Side-chain swaps in a minibinder against RibD

Target, the bacterial riboflavin biosynthesis protein RibD: MKRPSWDEYFLKLAMLASERATCPRMHCGCVLVKDRFVLATGYNGSLPGMPHCEEAGCLVVDGHCVRTNHAEINALCQASRHGANLDGATAYVTNMPCTACAKALIAAGVRRTVIFSDYHDTLAEQFFQGSGVALCRMPMPECTIHYDLAGFSSARPAHGHGCGCGGGNGNGPASQT

Starting binder, 72 residues: MDEFFRRLTPTQRRLLAFFVENGMREAAERVLEGVAEREGLDDLFAEALDYVDDLMENPGDEDNPAFRAVHQ

Co-folded model of the target and the binder:
């Protein structure tokens, strides 16, 4: 378990993107990839120039917030704005796409969608199957990334936690920003 | 206006068609912004958006240049 597969790597990137989500109800991320290049990323949030749920509150219809776009839609819009060709692309999504997002991914020419195995939605699965777009599932990774920033720019050098600026080793440069 | 809509890439055309069909105006606008920026057609952007808006209100208007773009 040292080096992740490409699918695991890109799905983890989608997880990282989801940390930017502005909806307090759910955090979703999407990464669109072709030939191992990231063409676009997205997370659920308002379009540029529109208020976020954190600022204006959620607009909930049928149990879903409608103020924000889903991660998939925002990633598709980013790719489109930059002129990316999505034919044959793989979409990495942290959650099962809803039916609208599944249709959008299919319409864009995405050939594969990779999600975590804990998500199921028989209607979305039927749209992928009927279109010939692969739906692949990966186990949720059992890993924790813990960042310890105490030894960087806001703290003393990692070595010799002393307070002596002229004391030599107390200001060892083991850590950088 | 055919000059603007001819510049849609296949991906942009499929996304525009999907967004128009589903009333996703702001997403459709993003597609048109991408065309205007990449092709140097910024002076045509507002007119293209007006045609897309018109098509959303009148989906069967076959004389609308955006109609041809989303029904190819």
């Amino acid at each position: 378990m040292k080096r992740p597969s490409w699918d695991e790597y890109f799905l983890k990137l989608a997880m990282l993107a989801s940390e930017r989500a502005t909806c307090p109800r759910m955090h979703c991320g999407c990464v669109l990839v072709k030939d191992r290049f990231v063409l676009a990323t997205g997370y659920n949030g308002s379009l540029p120039g529109m208020p976020h749920c954190e600022e204006a509150g959620c607009l909930v219809v049928d149990g879903h917030c409608v103020r924000t776009n889903h991660a998939e839609i925002n990633a598709l819009c980013q790719a489109s704005r930059h002129g990316a060709n999505l034919d044959g692309a793989t979409a990495y999504v942290t959650n099962m796409p809803c039916t609208a997002c599944a249709k959008a991914l299919i319409a864009a020419g995405v050939r594969r969608t990779v999600i975590f195995s804990d998500y199921h939605d028989t209607l979305a699965e039927q749209f992928f199957q009927g279109s010939g777009v692969a739906l692949c599932r990966m186990p949720m990774p059992e890993c924790t990334i813990h960042y310890d920033l105490a030894g960087f720019s806001s703290a003393r050098p990692a070595h010799g936690h002393g307070c002596g600026c002229g004391g030599g080793n107390g200001n060892g440069p083991a850590s950088q920003t | 206006m055919d000059e603007f809509f001819r510049r849609l890439t296949p991906t942009q055309r499929r996304l525009l068609a999907f967004f128009v069909e589903n009333g996703m105006r702001e997403a459709a606008e993003r597609v048109l912004e991408g065309v205007a920026e990449r092709e140097g057609l910024d002076d045509l952007f507002a007119e293209a958006l007006d045609y897309v808006d018109d098509l959303m209100e009148n989906p069967g208007d076959e004389d609308n240049p955006a109609f041809r773009a989303v029904h190819q």

The site spans two target helices, carrying I73 to H82 and A100 to A108, and nearby loops. From the binder's second helix, T11 and R14 reach target loop residues L86 and D87, while L15, F18 and F19 lie against the target helices. From its third helix, R30 meets target C77, E33 and E37 pair with target R81, and R38 rests on target H82 and G83.

All structures and outcomes here are computed, and none has been checked by experiment. Each mutant is made from the working design, the best so far, and compared with it.

1. What does R14T do to the starting binder? Predicted affinity decreases sharply. Binder R14 forms a salt bridge with target D87, hydrogen-bonds to the backbone of target A107 and A108, and leans on A107. The mutant cannot be placed reliably, probably because threonine has neither the charge nor the reach for these partners. R14 stays.

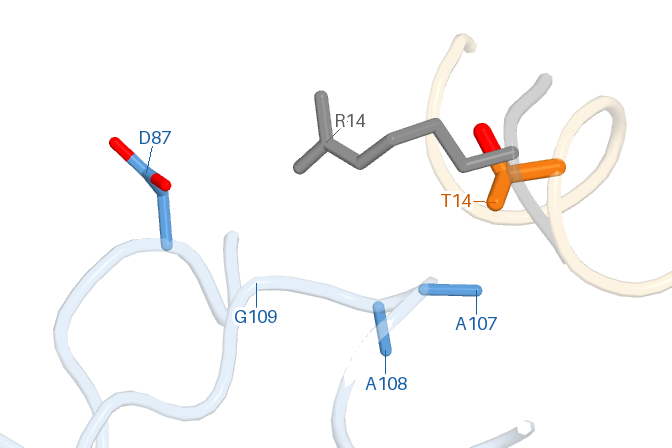
R14T beside target D87, A107 and A108, with the old side chain gray, the new one orange and target residues blue. Each close-up shows one of several predicted models, with close polar atoms joined by dashes; the description keeps to bonds found in a majority of the models.

2. How does Q12R/R14A fare? It comes out far behind in the prediction, with no dependable binding mode, and is dropped. Binder Q12 normally hydrogen-bonds to the backbone of target S80, and alanine at 14 cannot pair with target D87. Losing that charge again is a plausible cause, though Q12R may add to the damage.

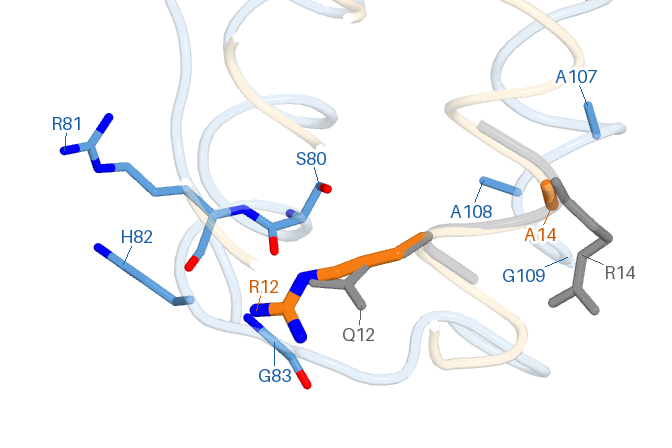
Q12R/R14A laid onto the earlier design's pose, near target S80, R81, A107 and A108.

3. What follows from R30K/R38V? The mutant is inferior by the score and is set aside. Binder R30 lies against target L47 and C77, while R38 covers target H82 and G83 and bonds to the H82 backbone. After the swaps, the pose is uncertain. Lysine keeps the charge without arginine's flat tip, and valine has no side-chain hydrogen-bond donor, so either could be responsible.

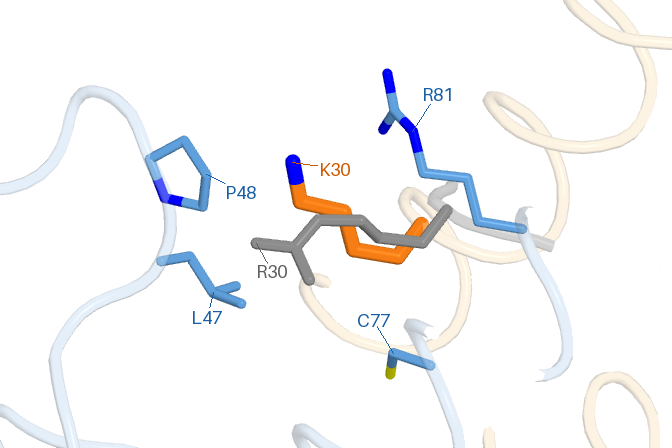
R30K with target L47, P48, C77 and R81.

4. Where does D42E land? It comes out ahead in the prediction and joins the working design. Position 42, in the binder's fourth helix, makes no lasting target contact with either side chain, so contacts do not explain the gain. Glutamate generally suits helices better than aspartate and may steady the fold.

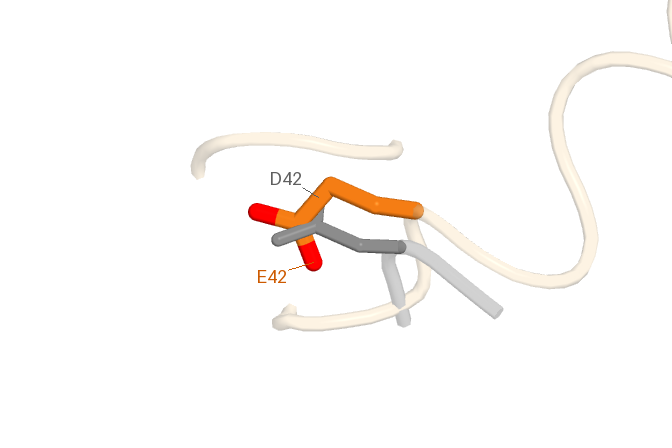
D42E, with no target residue close enough to draw.

5. What happens with R14K/E26D? Predicted affinity increases, and both swaps are kept. Binder K14 retains the salt bridge to target D87 and the contact with target A107, but gives up arginine's backbone hydrogen bonds. Binder D26, in the third helix, touches target L47 as glutamate does. Neither swap can be credited alone, but the contrast with threonine and alanine suggests that a long, positive side chain at 14 matters more than those hydrogen bonds.

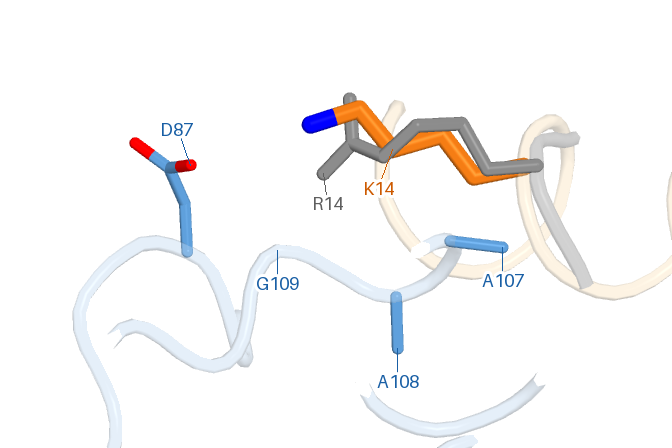
R14K near target D87, A107 and A108.

6. How does R30L/G34H compare? It is far inferior by the score. In the working design, binder R30 now hydrogen-bonds to target N74 and rests on C77, while binder G34, a turn further along, grazes target R81. The mutant finds no convincing placement and is discarded. Leucine cannot supply that hydrogen bond, and a histidine ring may crowd the space that glycine leaves open.

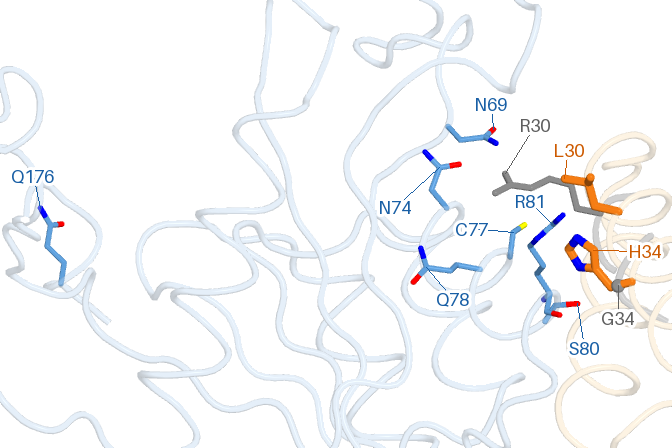
R30L/G34H facing target N74, C77, S80 and R81.

7. What is the effect of T11Y/F18I/R30T? Predicted affinity decreases greatly, so none of the swaps is retained. Binder T11 touches target L86 and bonds to its backbone, F18 covers target K103, A104 and A107, and R30 engages target N74 and C77. With no trustworthy mutant pose, extra bulk at 11, a lost ring at 18 and shorter reach at 30 all remain possible causes.

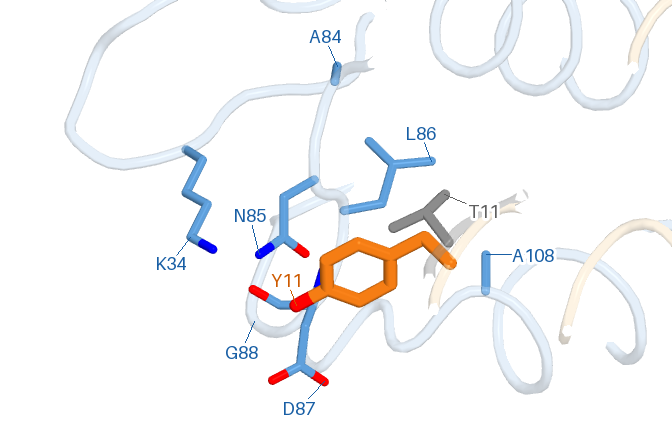
T11Y laid onto the earlier design's pose, by target A84, N85, L86 and D87.

8. What about F18Y alone? It falls far behind in the prediction, and phenylalanine stays. The binder's F18 ring sits on target K103, A104 and A107, where alanine methyl groups and the lysine's carbon chain can offer a nonpolar surface. Adding just a hydroxyl leaves the complex without a reliable pose, perhaps because that group lacks room or a hydrogen-bond partner.

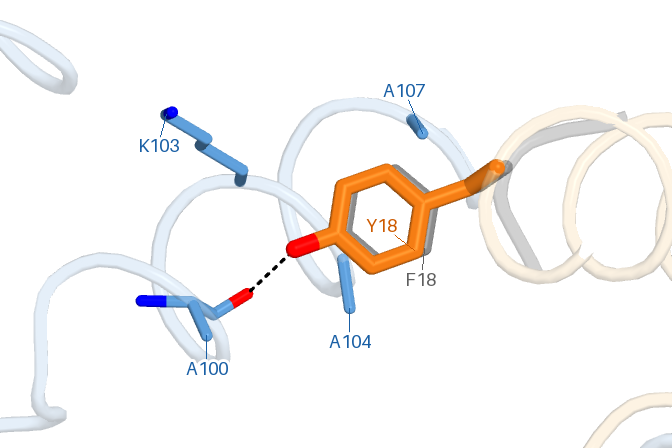
F18Y against target A100, K103, A104 and A107.

9. How does L15K/F18M turn out? By the score it is much inferior, and it is not kept. Binder L15 fits against target L76 and A108, next to the patch under F18, and no clear binding mode emerges once both are replaced. Lysine probably brings a charge into a nonpolar spot, while flexible methionine may cover target A104 and A107 less well than a ring.

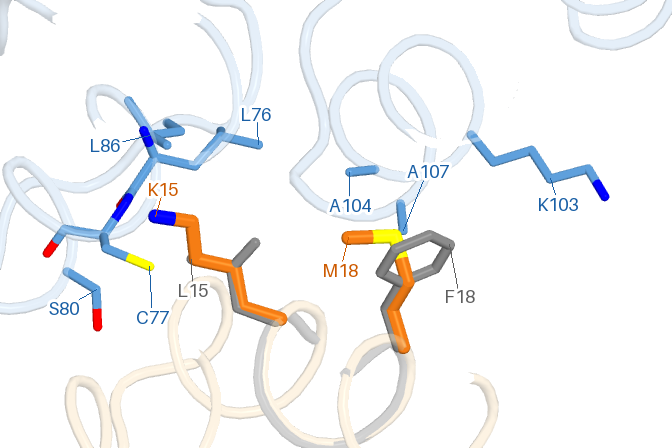
L15K/F18M laid onto the earlier design's pose, with target L76, K103, A104 and A107.

10. Which way does T11Q move the design? Predicted affinity decreases steeply. Like threonine, binder Q11 touches target L86 and bonds to its backbone, and it even adds a bond to the backbone of target A108. Elsewhere, however, binder R38 loses its packing against target H82 and G83. The longer side chain may shift how the binder sits, at a cost greater than the local gain. T11 remains.

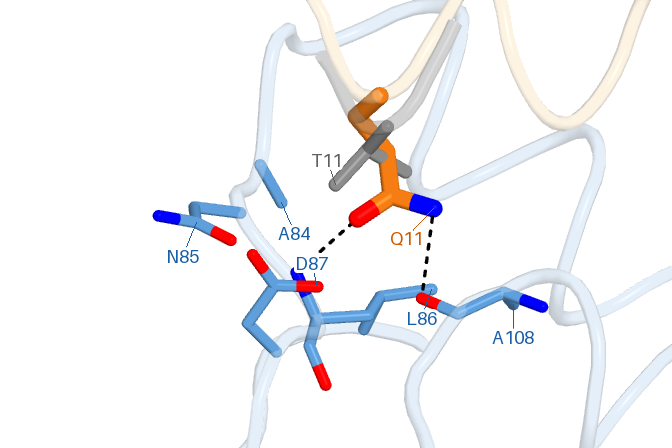
T11Q among target A84, L86, D87 and A108.

11. What does A66L bring? It comes out about level in the prediction and is not adopted. Neither alanine nor leucine at this position in the binder's fifth helix holds a contact with the target, which fits the lack of change.

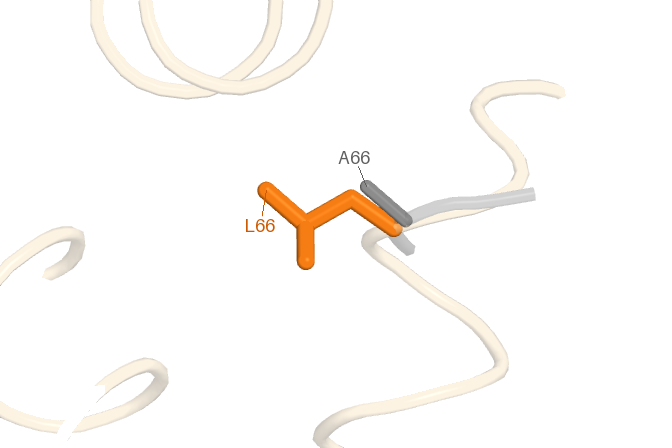
A66L, with no target residue within drawing range.

12. How does Q12A/V52A/N64H perform? It is superior by the score and becomes the working design. Binder Q12 rests on target S80 and bonds to its backbone, whereas A12 only brushes it. Binder positions 52, in the fourth helix, and 64, in a loop, have no persistent target contact before or after. Meanwhile, binder R30 gains packing on target N74, R38 gains a bond to the backbone of target R81, and binder M24 leaves target I73. A small resettling may explain the gain, but no swap is isolated.

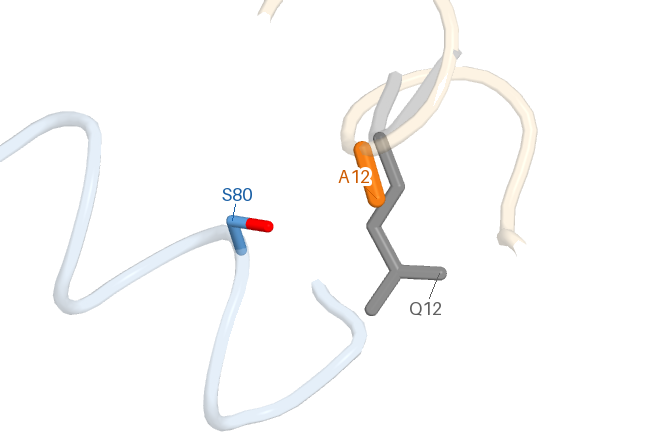
Q12A next to target S80.

13. What comes of A12Q/K14R/A66L? Predicted affinity is essentially unchanged, and the working design stands. Binder Q12 recovers its contacts with target S80, R14 keeps the bridge to target D87 while adding contact with A107, and L66 has no steady partner. Binder M24 returns to target I73, R38 shifts its backbone bond from target R81 to H82, and T11 loses a backbone bond to target A84. These trades may roughly cancel, and either positive residue seems acceptable at 14.

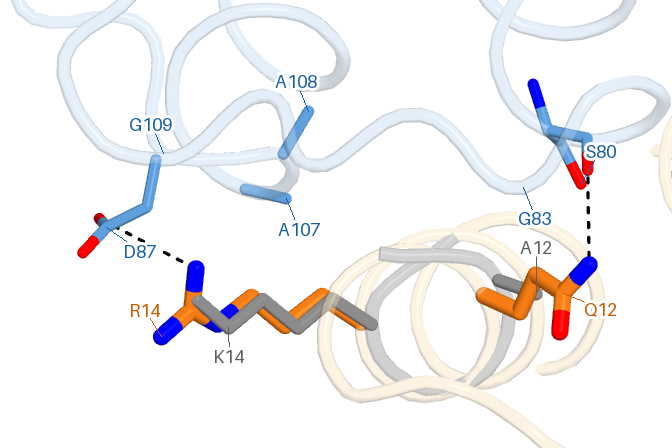
A12Q/K14R with target S80, D87, A107 and A108.

14. Where does F18W/E33D/R38L stand? It ends far behind in the prediction, lacks a credible pose and is rejected. Tryptophan may be too large for the F18 patch on target K103, A104 and A107. Aspartate shortens the binder side chain that pairs with target R81, and leucine cannot reproduce the bond from binder R38 to the R81 backbone. Their shares of the loss cannot be separated.

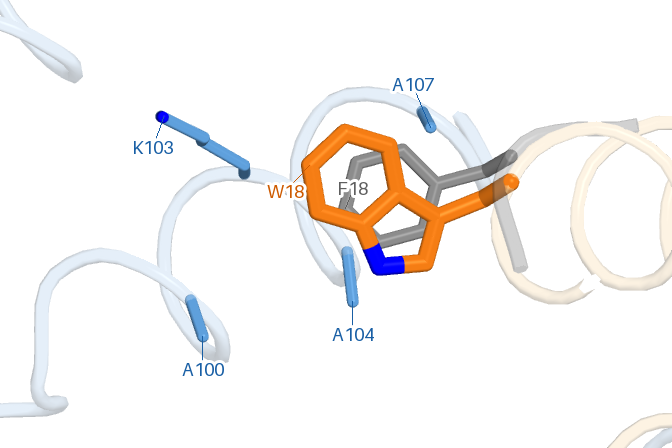
F18W over target A100, K103, A104 and A107.

15. What results from T9I/D26T/E33F? Predicted affinity decreases markedly, and the swaps are dropped. Binder T9, in a loop, only skims target G83, and D26 by now has no stable target contact, but E33 forms a salt bridge with target R81. The mutant's placement is uncertain. Replacing that acid with a nonpolar ring is a likely cause, though the other swaps may contribute.

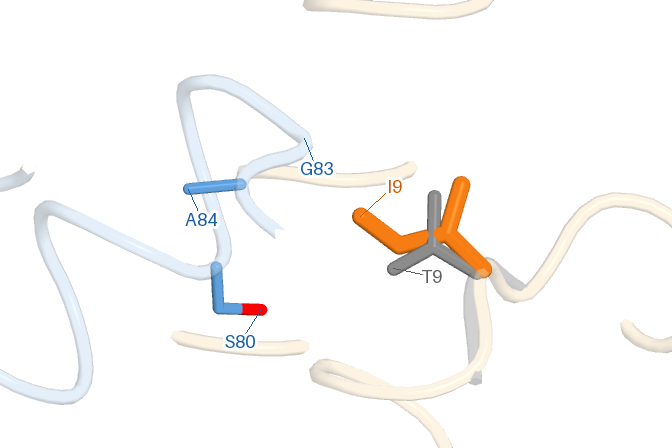
T9I laid onto the earlier design's pose, near target S80, G83 and A84.

16. How does the design respond to V31N? It becomes far inferior by the score, so valine is retained. Binder V31, in the third helix, makes only glancing contact with target C77 and S80, yet the mutant has no reliable pose. Such light contacts hardly explain the loss. Asparagine is polar and a poor helix former, so it may disturb the binder's own packing.

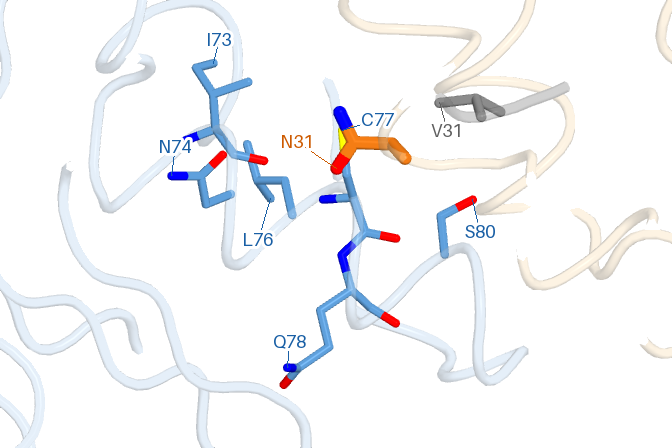
V31N laid onto the earlier design's pose, beside target I73, L76, C77 and S80.

17. What does E62R do? The prediction is about even, and the swap is not carried forward. This binder loop position forms no lasting target contact with either charge. Binder M24 regains its contact with target I73, with no evident benefit.

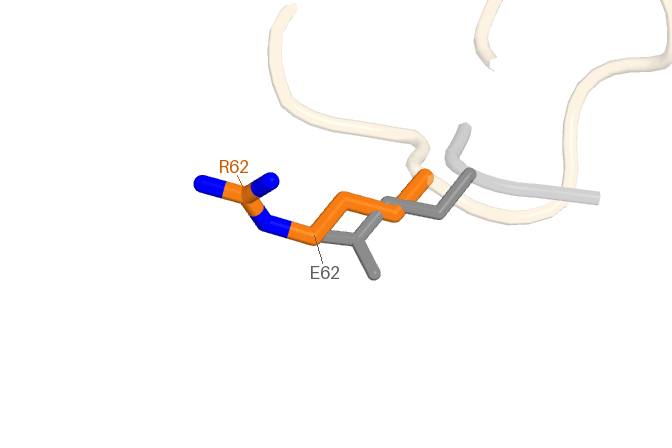
E62R, with no target residue near enough to show.

The best design overall carries Q12A/R14K/E26D/D42E/V52A/N64H. It comes out far ahead of the start in the prediction, with a confidently modelled interface.

Its sequence: MDEFFRRLTPTARKLLAFFVENGMRDAAERVLEGVAEREGLEDLFAEALDYADDLMENPGDEDHPAFRAVHQ

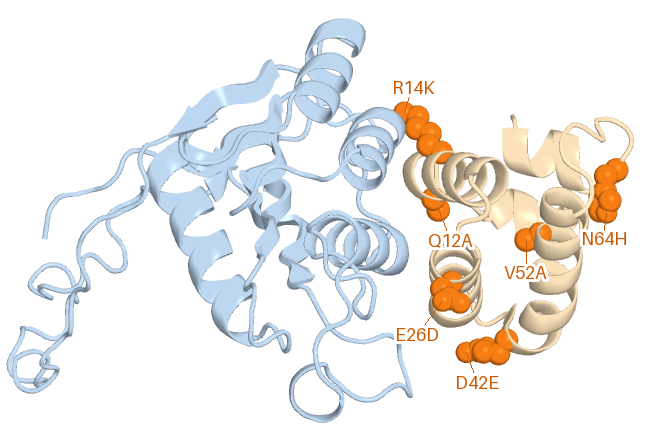
The whole final complex, with the target pale blue, the binder pale orange and side chains that differ from the start as orange spheres.

For this target, the predictions favor a nonpolar centre edged with polar contacts. On the binder's second helix, that means leucine at 15 against target L76 and A108, phenylalanine at 18 on target K103, A104 and A107, a small threonine at 11 bonding to the backbone of target A84 and L86, and lysine or arginine at 14 for target D87. On the third helix, they favor valine at 31, glutamate at 33 for target R81, and arginines at 30 and 38 for target N74 and C77 and the R81 to G83 stretch. Support for binder positions 15, 30, 33 and 38 comes only from combined swaps. Binder F19, on target I73, and E37, paired with target R81, also belong to the modelled interface but are never varied.

The clearest things to avoid in the binder, by these predictions, are removing the positive charge at 14, enlarging 11, altering the ring at 18 even by a hydroxyl, and putting asparagine at 31. Positions 62 and 66 appear tolerant, and glutamate is favored over aspartate at 42 despite having no steady hold on the target.